Interviewer: The target is nuclear transport factor 2: MADFQSIAQQFVTFYYQTFDGNRAGLAPLYRDHSMLTFETSAIQGVAGIIEKLTSLPFQKVQHQVSTLDAQPSGEHGGILVLVTGALLVDEEKNPMNYTQTFQLMPDGAGSYFVLNDVFRLIYNA

The starting nanobody is: QWQLVESGGGLVQAGGSLRLSCTASGFTVSKFFMGWYRQTAGNEREWVALILRKGETIYADSVKGRFTISRDNAKNTVYLQMNSLKPEDTAVYYCTAYSISPNFEDTQYWGQGTPVTVSS

Predicted complex (target, then binder):
Amino acid sequence: MADFQSIAQQFVTFYYQTFDGNRAGLAPLYRDHSMLTFETSAIQGVAGIIEKLTSLPFQKVQHQVSTLDAQPSGEHGGILVLVTGALLVDEEKNPMNYTQTFQLMPDGAGSYFVLNDVFRLIYNA
Amino acid sequence: QWQLVESGGGLVQAGGSLRLSCTASGFTVSKFFMGWYRQTAGNEREWVALILRKGETIYADSVKGRFTISRDNAKNTVYLQMNSLKPEDTAVYYCTAYSISPNFEDTQYWGQGTPVTVSS
């Protein structure tokens, strides 16, 4: 029970630190069959996903995590992760609320990769 | 003892080409996520190109179509072929090796950099 929660917490901490500091450093977390939905844009594959993330119009960004939920998912060691929080972009005074869902899968080498990644800003929440 | 050594930088006219090399010792490049960054004075390092363990390549928009990253595992070396160079490509170019441990701790190595100047 606690292993999947601990893994999810370590993953989310790493993901947002890397996103906020060096988005290209997220590439090892994705595979050719990984999918990202960022707002309404659906992208498959590590190259396209990283190109999307690195082309976002943020000079400075900081993710704040408000809630994190994790559950075992499927029969092959997957972990479903749900995050809600606030996003601070550049010089904006008001944080934007967001939610993000990750489906983590074992990578066969003792770690995890992101199979599915869905991100949405939450307006007027 | 790990080390990344860049070479191949220099002065070139706009429209010209350069090939940068990055040779690793102390670790195997194919086991790492390899990349190139560049830095102008007073600015943070800017991502340029990445090559994944399986060989897939990814580029920043500003260099896409002009630069090519490649890897030679036998020589433990990564290359950046830079074509159609522009004055805005002037920077110190850094090679990096990056990996993530199972508990999501990163390891990152940097070379000392090789300067590239593109004259107009």

Where do they meet?

Designer: With each chain numbered sequentially, the binder's CDR3 loop covers a largely hydrophobic patch around target Phe11, Phe14, Pro28 and Leu29. CDR2 lies against target Val46, Ala47 and Ile50, with CDR1 and the framework also making contact. The structures are modeled, so every binding effect here is a prediction rather than a measurement.

Interviewer: What do P102K and F104K do to the binder?

Designer: Predicted affinity is far lower. Originally, CDR3's Pro102 rests on target Gly110 and Ser111, and its Phe104 on target Gln10, Phe11, Phe14 and Leu29. The mutant cannot be placed reliably. Two lysines probably suit this greasy surface poorly, and the starting design stays.

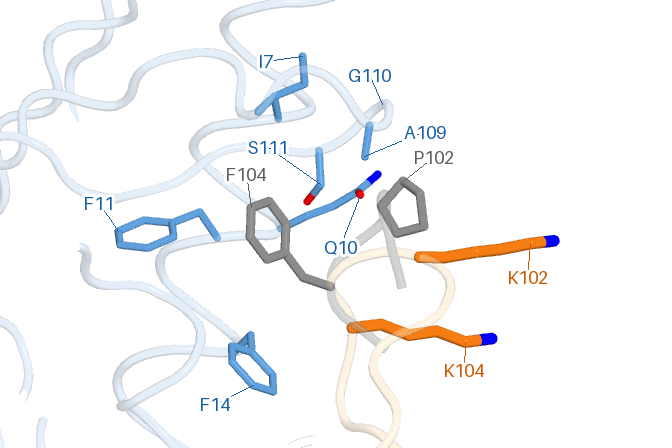
P102K and F104K overlaid on the earlier pose near target Phe11, Phe14 and Ser111, with old side chains gray, new ones orange and target residues blue. Only one of the repeated predictions is pictured each time, with dashes for its possible hydrogen bonds; the text counts only contacts that most of the models share.

Interviewer: And K54R with D106S?

Designer: The pair is predicted to be helpful. In CDR2, Arg54 forms a salt bridge to target Asp32, where the lysine had no steady partner. CDR3's Ser106 only grazes target Phe14, but removes a charge beside that ring, and binder Tyr98 gains a hydrogen bond to the target's Gly25 backbone. Either mutation could be responsible, and both carry forward.

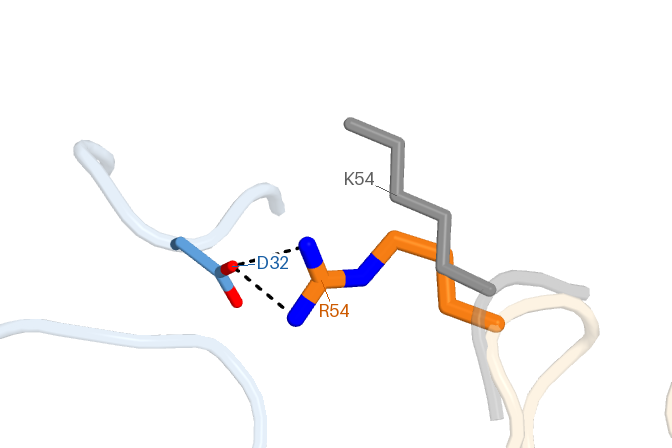
K54R beside target Asp32.

Interviewer: What about Y98D and F104Y?

Designer: Together they are predicted to be harmless, and neither is kept. In CDR3, Asp98 loses the tyrosine's contacts with target Gly25 and Pro28. Binder Tyr104 keeps most of the ring's packing, leaves target Leu29 and hydrogen-bonds to the target's Tyr112 backbone. A gain may be offsetting a loss.

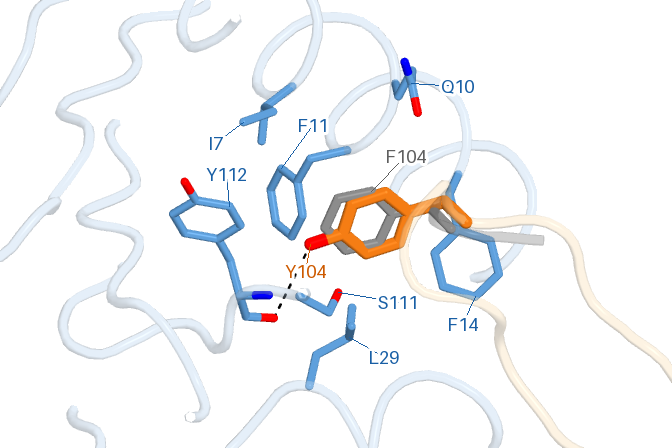
F104Y among target Phe11, Phe14, Leu29 and Tyr112.

Interviewer: How does Y98H fare alone?

Designer: It is predicted to diminish binding. Histidine still meets target Gly25 but loses both the hydrogen bond and the packing on target Pro28, probably because it lacks tyrosine's reach. The tyrosine stays.

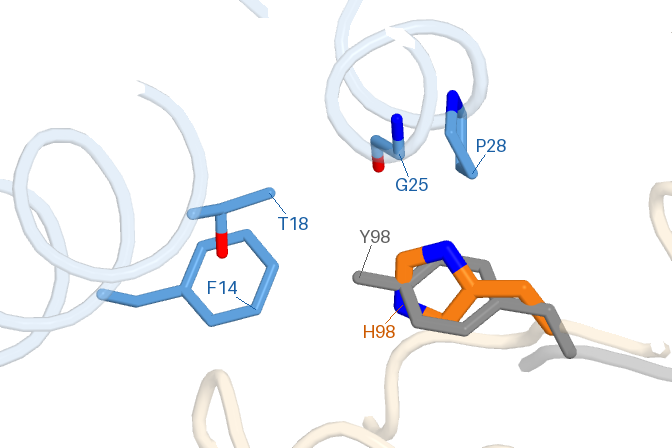
Y98H near target Gly25 and Pro28.

Interviewer: And F33L with S101N?

Designer: That mutant is predicted to be very harmful. Beforehand, CDR1's Phe33 leans on target Pro28, and CDR3's Ser101 brushes target Ser111. Afterward, no dependable binding arrangement emerges, so contacts cannot tell us which mutation is to blame.

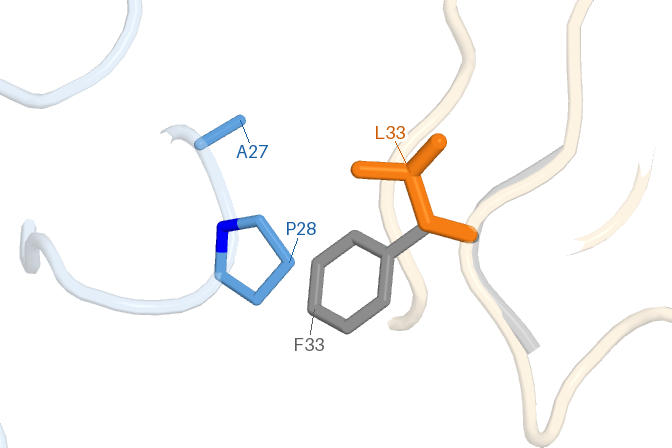
F33L overlaid on the earlier pose, by target Ala27 and Pro28.

Interviewer: What happens with R54K, I58V and S106P?

Designer: Predicted affinity is higher, making this the best design so far. Binder Lys54 keeps the bridge to target Asp32, and CDR2's Val58 retains target Ala47 and Ile50 while adding Glu51. Binder Pro106 sits against target Phe14, which serine hardly reached. Proline offers a nonpolar ring and may steady the loop, though this mutant cannot separate the three effects.

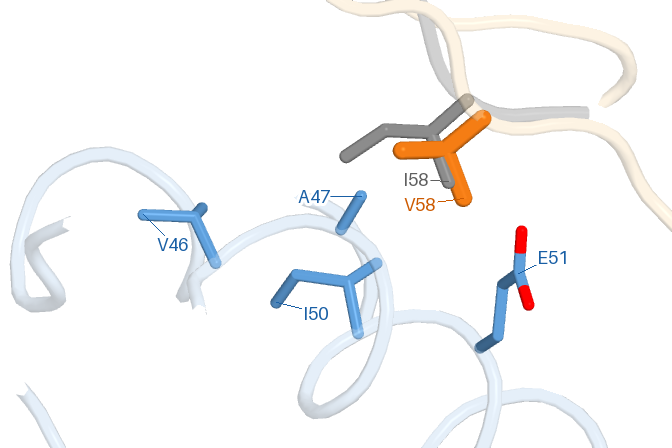
I58V against target Ala47, Ile50 and Glu51.

Interviewer: What does K54R do by itself?

Designer: Predicted affinity is about the same, so lysine stays. The arginine here loses the bridge to target Asp32, which suggests that this charge pair contributes little.

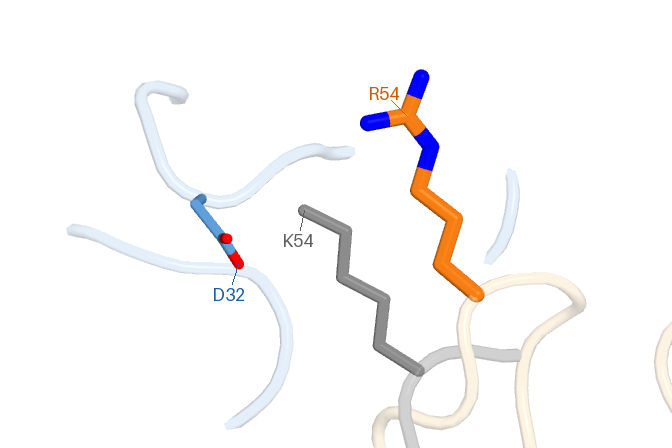
K54R and target Asp32.

Interviewer: And F33V?

Designer: It is predicted to boost binding and carries forward. Valine keeps target Pro28 but gives up Ala27. Binder Leu50 and Glu56 gain contacts with target Val46 or Ala24, the leucine taking the latter, while the bridge to target Asp32 disappears. A compact side chain may let its neighbors settle closer, although size alone would not explain the earlier leucine mutant, which also carried S101N.

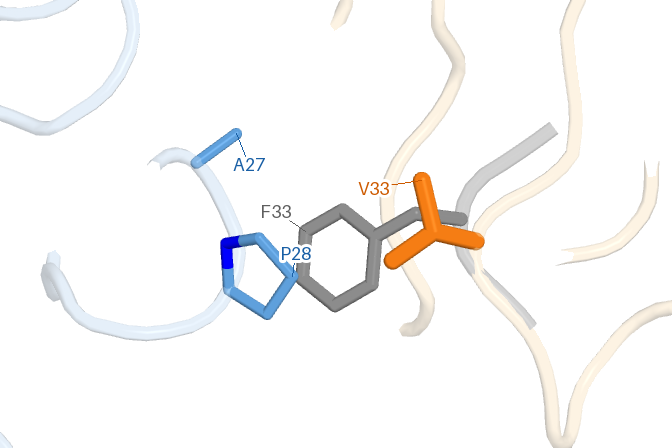
F33V beside target Ala27 and Pro28.

Interviewer: How about Y98A, S101N and N103D?

Designer: Predicted affinity is much lower. Binder Ala98 loses the hydrogen bond and packing at target Gly25 and scarcely reaches Pro28. Binder positions 101 and 103 only skim target Ser111 and Gln10, before and after. Losing the tyrosine is a plausible cause, but the Y98D mutant tolerated that, and S101N again accompanies a large drop.

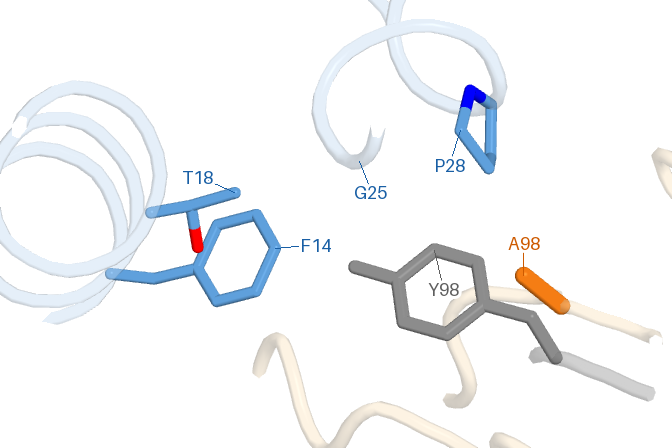
Y98A near target Gly25 and Pro28.

Interviewer: What of K31S, V58I and F104L?

Designer: They are predicted to diminish binding sharply. Binder position 31 has no lasting contact either way, and Ile58 adds target Glu51. Binder Leu104 keeps only target Phe11, losing Gln10, Phe14 and Leu29, and the hydrogen bond from binder Tyr98 also goes. Leucine may be unable to cover the surface that a flat ring does.

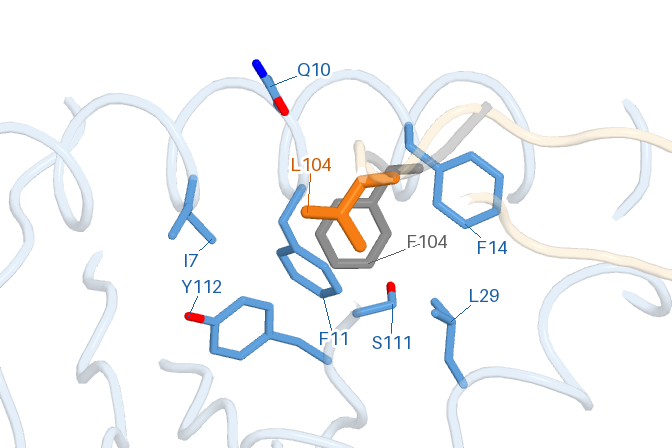
F104L among target Gln10, Phe11, Phe14 and Leu29.

Interviewer: And K31S alone?

Designer: It is predicted to be harmless, and is not kept. Neither lysine nor serine at this CDR1 position steadily engages the target.

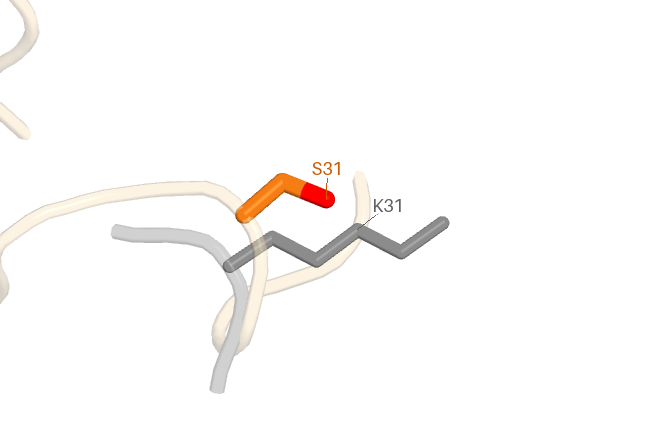
K31S, with no target residue close enough to draw.

Interviewer: And V58I alone?

Designer: Predicted affinity is essentially unchanged, so valine stays. Both side chains rest on target Ala47 and Ile50. These two single mutants point to F104L as the likely cause of that sharp drop. With K54R also neutral, S106P becomes the likeliest source of its trio's gain.

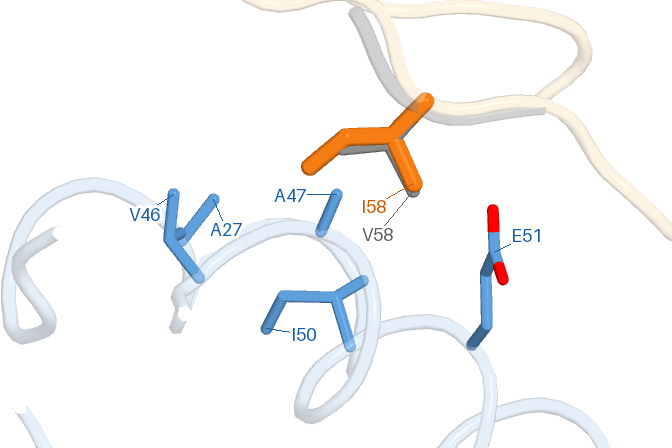
V58I against target Ala47 and Ile50.

Interviewer: What about I100R with F104K?

Designer: This pair is predicted to be very harmful. CDR3's Ile100 had covered target Phe14, Pro28 and Leu29. Now the binder sits differently: its Arg100 forms a salt bridge to target Glu51 and a hydrogen bond to Ser55, but lies near the target's like-charged Lys52. Binder Lys104 holds none of the ring's contacts. The new polar pairings apparently cannot replace the hydrophobic packing.

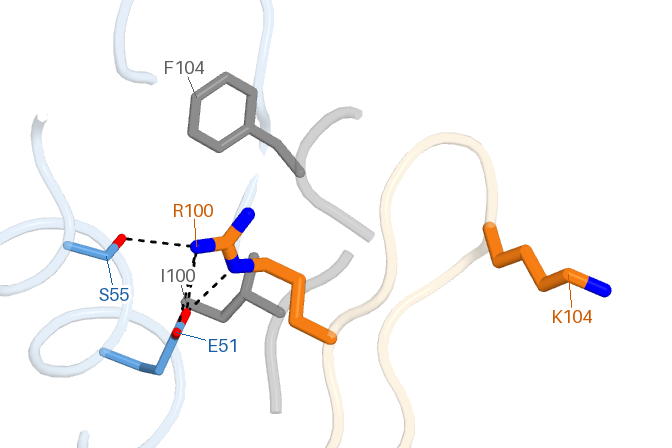
I100R and F104K with target Glu51 and Ser55, the old binder overlaid on the new pose.

Interviewer: And Y59N, I100W and N103Q?

Designer: Predicted affinity is lower. Binder Trp100 keeps target Phe14 and Leu29 but loses Pro28, and binder Tyr98 loses its hydrogen bond. Binder Asn59 drops a faint contact with target Glu51, while binder Gln103 brushes target Ile7 and Gly110 as well as Gln10. Tryptophan may be too bulky, but its effect is not isolated.

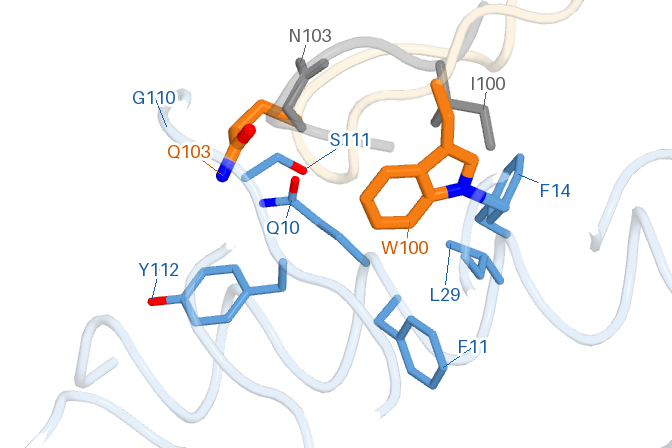
I100W and N103Q near target Gln10, Phe14, Leu29 and Gly110.

Interviewer: How do V58I, I100V and P102S fare?

Designer: They are predicted to be harmless, leaving the best design so far in place. Binder position 58 keeps its contacts, while Val100 retains only target Phe14. Binder Ser102 still meets target Ser111, but loses the backbone hydrogen bond to it and the contact with target Gly110. The contacts do not explain why these losses cost so little.

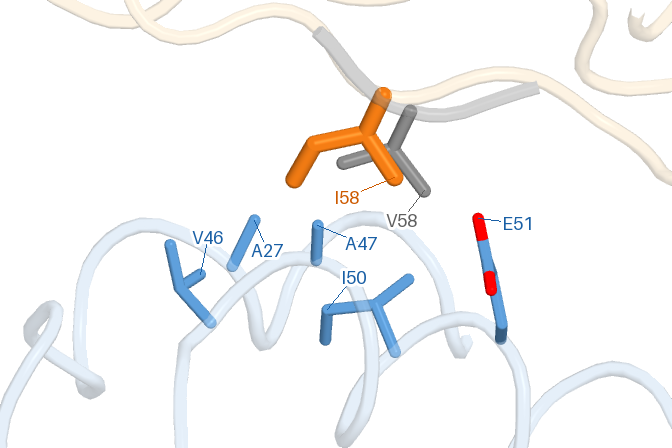
V58I near target Val46, Ala47 and Ile50.

Interviewer: Which design is best overall?

Designer: The one carrying F33V, I58V and D106P relative to the start. Its predicted affinity is far higher, and its interface is modeled with confidence: QWQLVESGGGLVQAGGSLRLSCTASGFTVSKFVMGWYRQTAGNEREWVALILRKGETVYADSVKGRFTISRDNAKNTVYLQMNSLKPEDTAVYYCTAYSISPNFEPTQYWGQGTPVTVSS

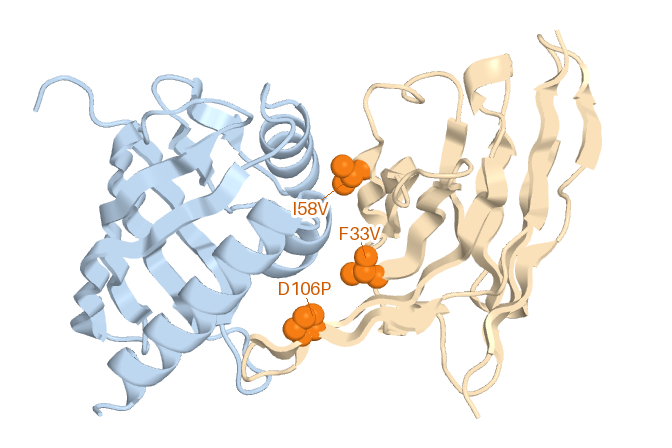
The final complex, with the target pale blue, the binder pale orange and side chains that differ from the start as orange spheres.

Interviewer: What does this target want from a binder?

Designer: The predictions favor an aromatic ring at binder position 104, against target Phe11 and Phe14, supported by a medium-sized hydrophobic residue at 100 and probably proline at 106. At binder position 98, tyrosine is preferred to histidine, reaching both target Pro28 and the Gly25 backbone. Valine beats phenylalanine at binder position 33, while 58 accepts valine or isoleucine, and 54 lysine or arginine. The predictions argue against lysine or leucine at 104 and against adding positive charges over the hydrophobic patch. They also suggest caution with I100W and S101N, which appear only in combinations.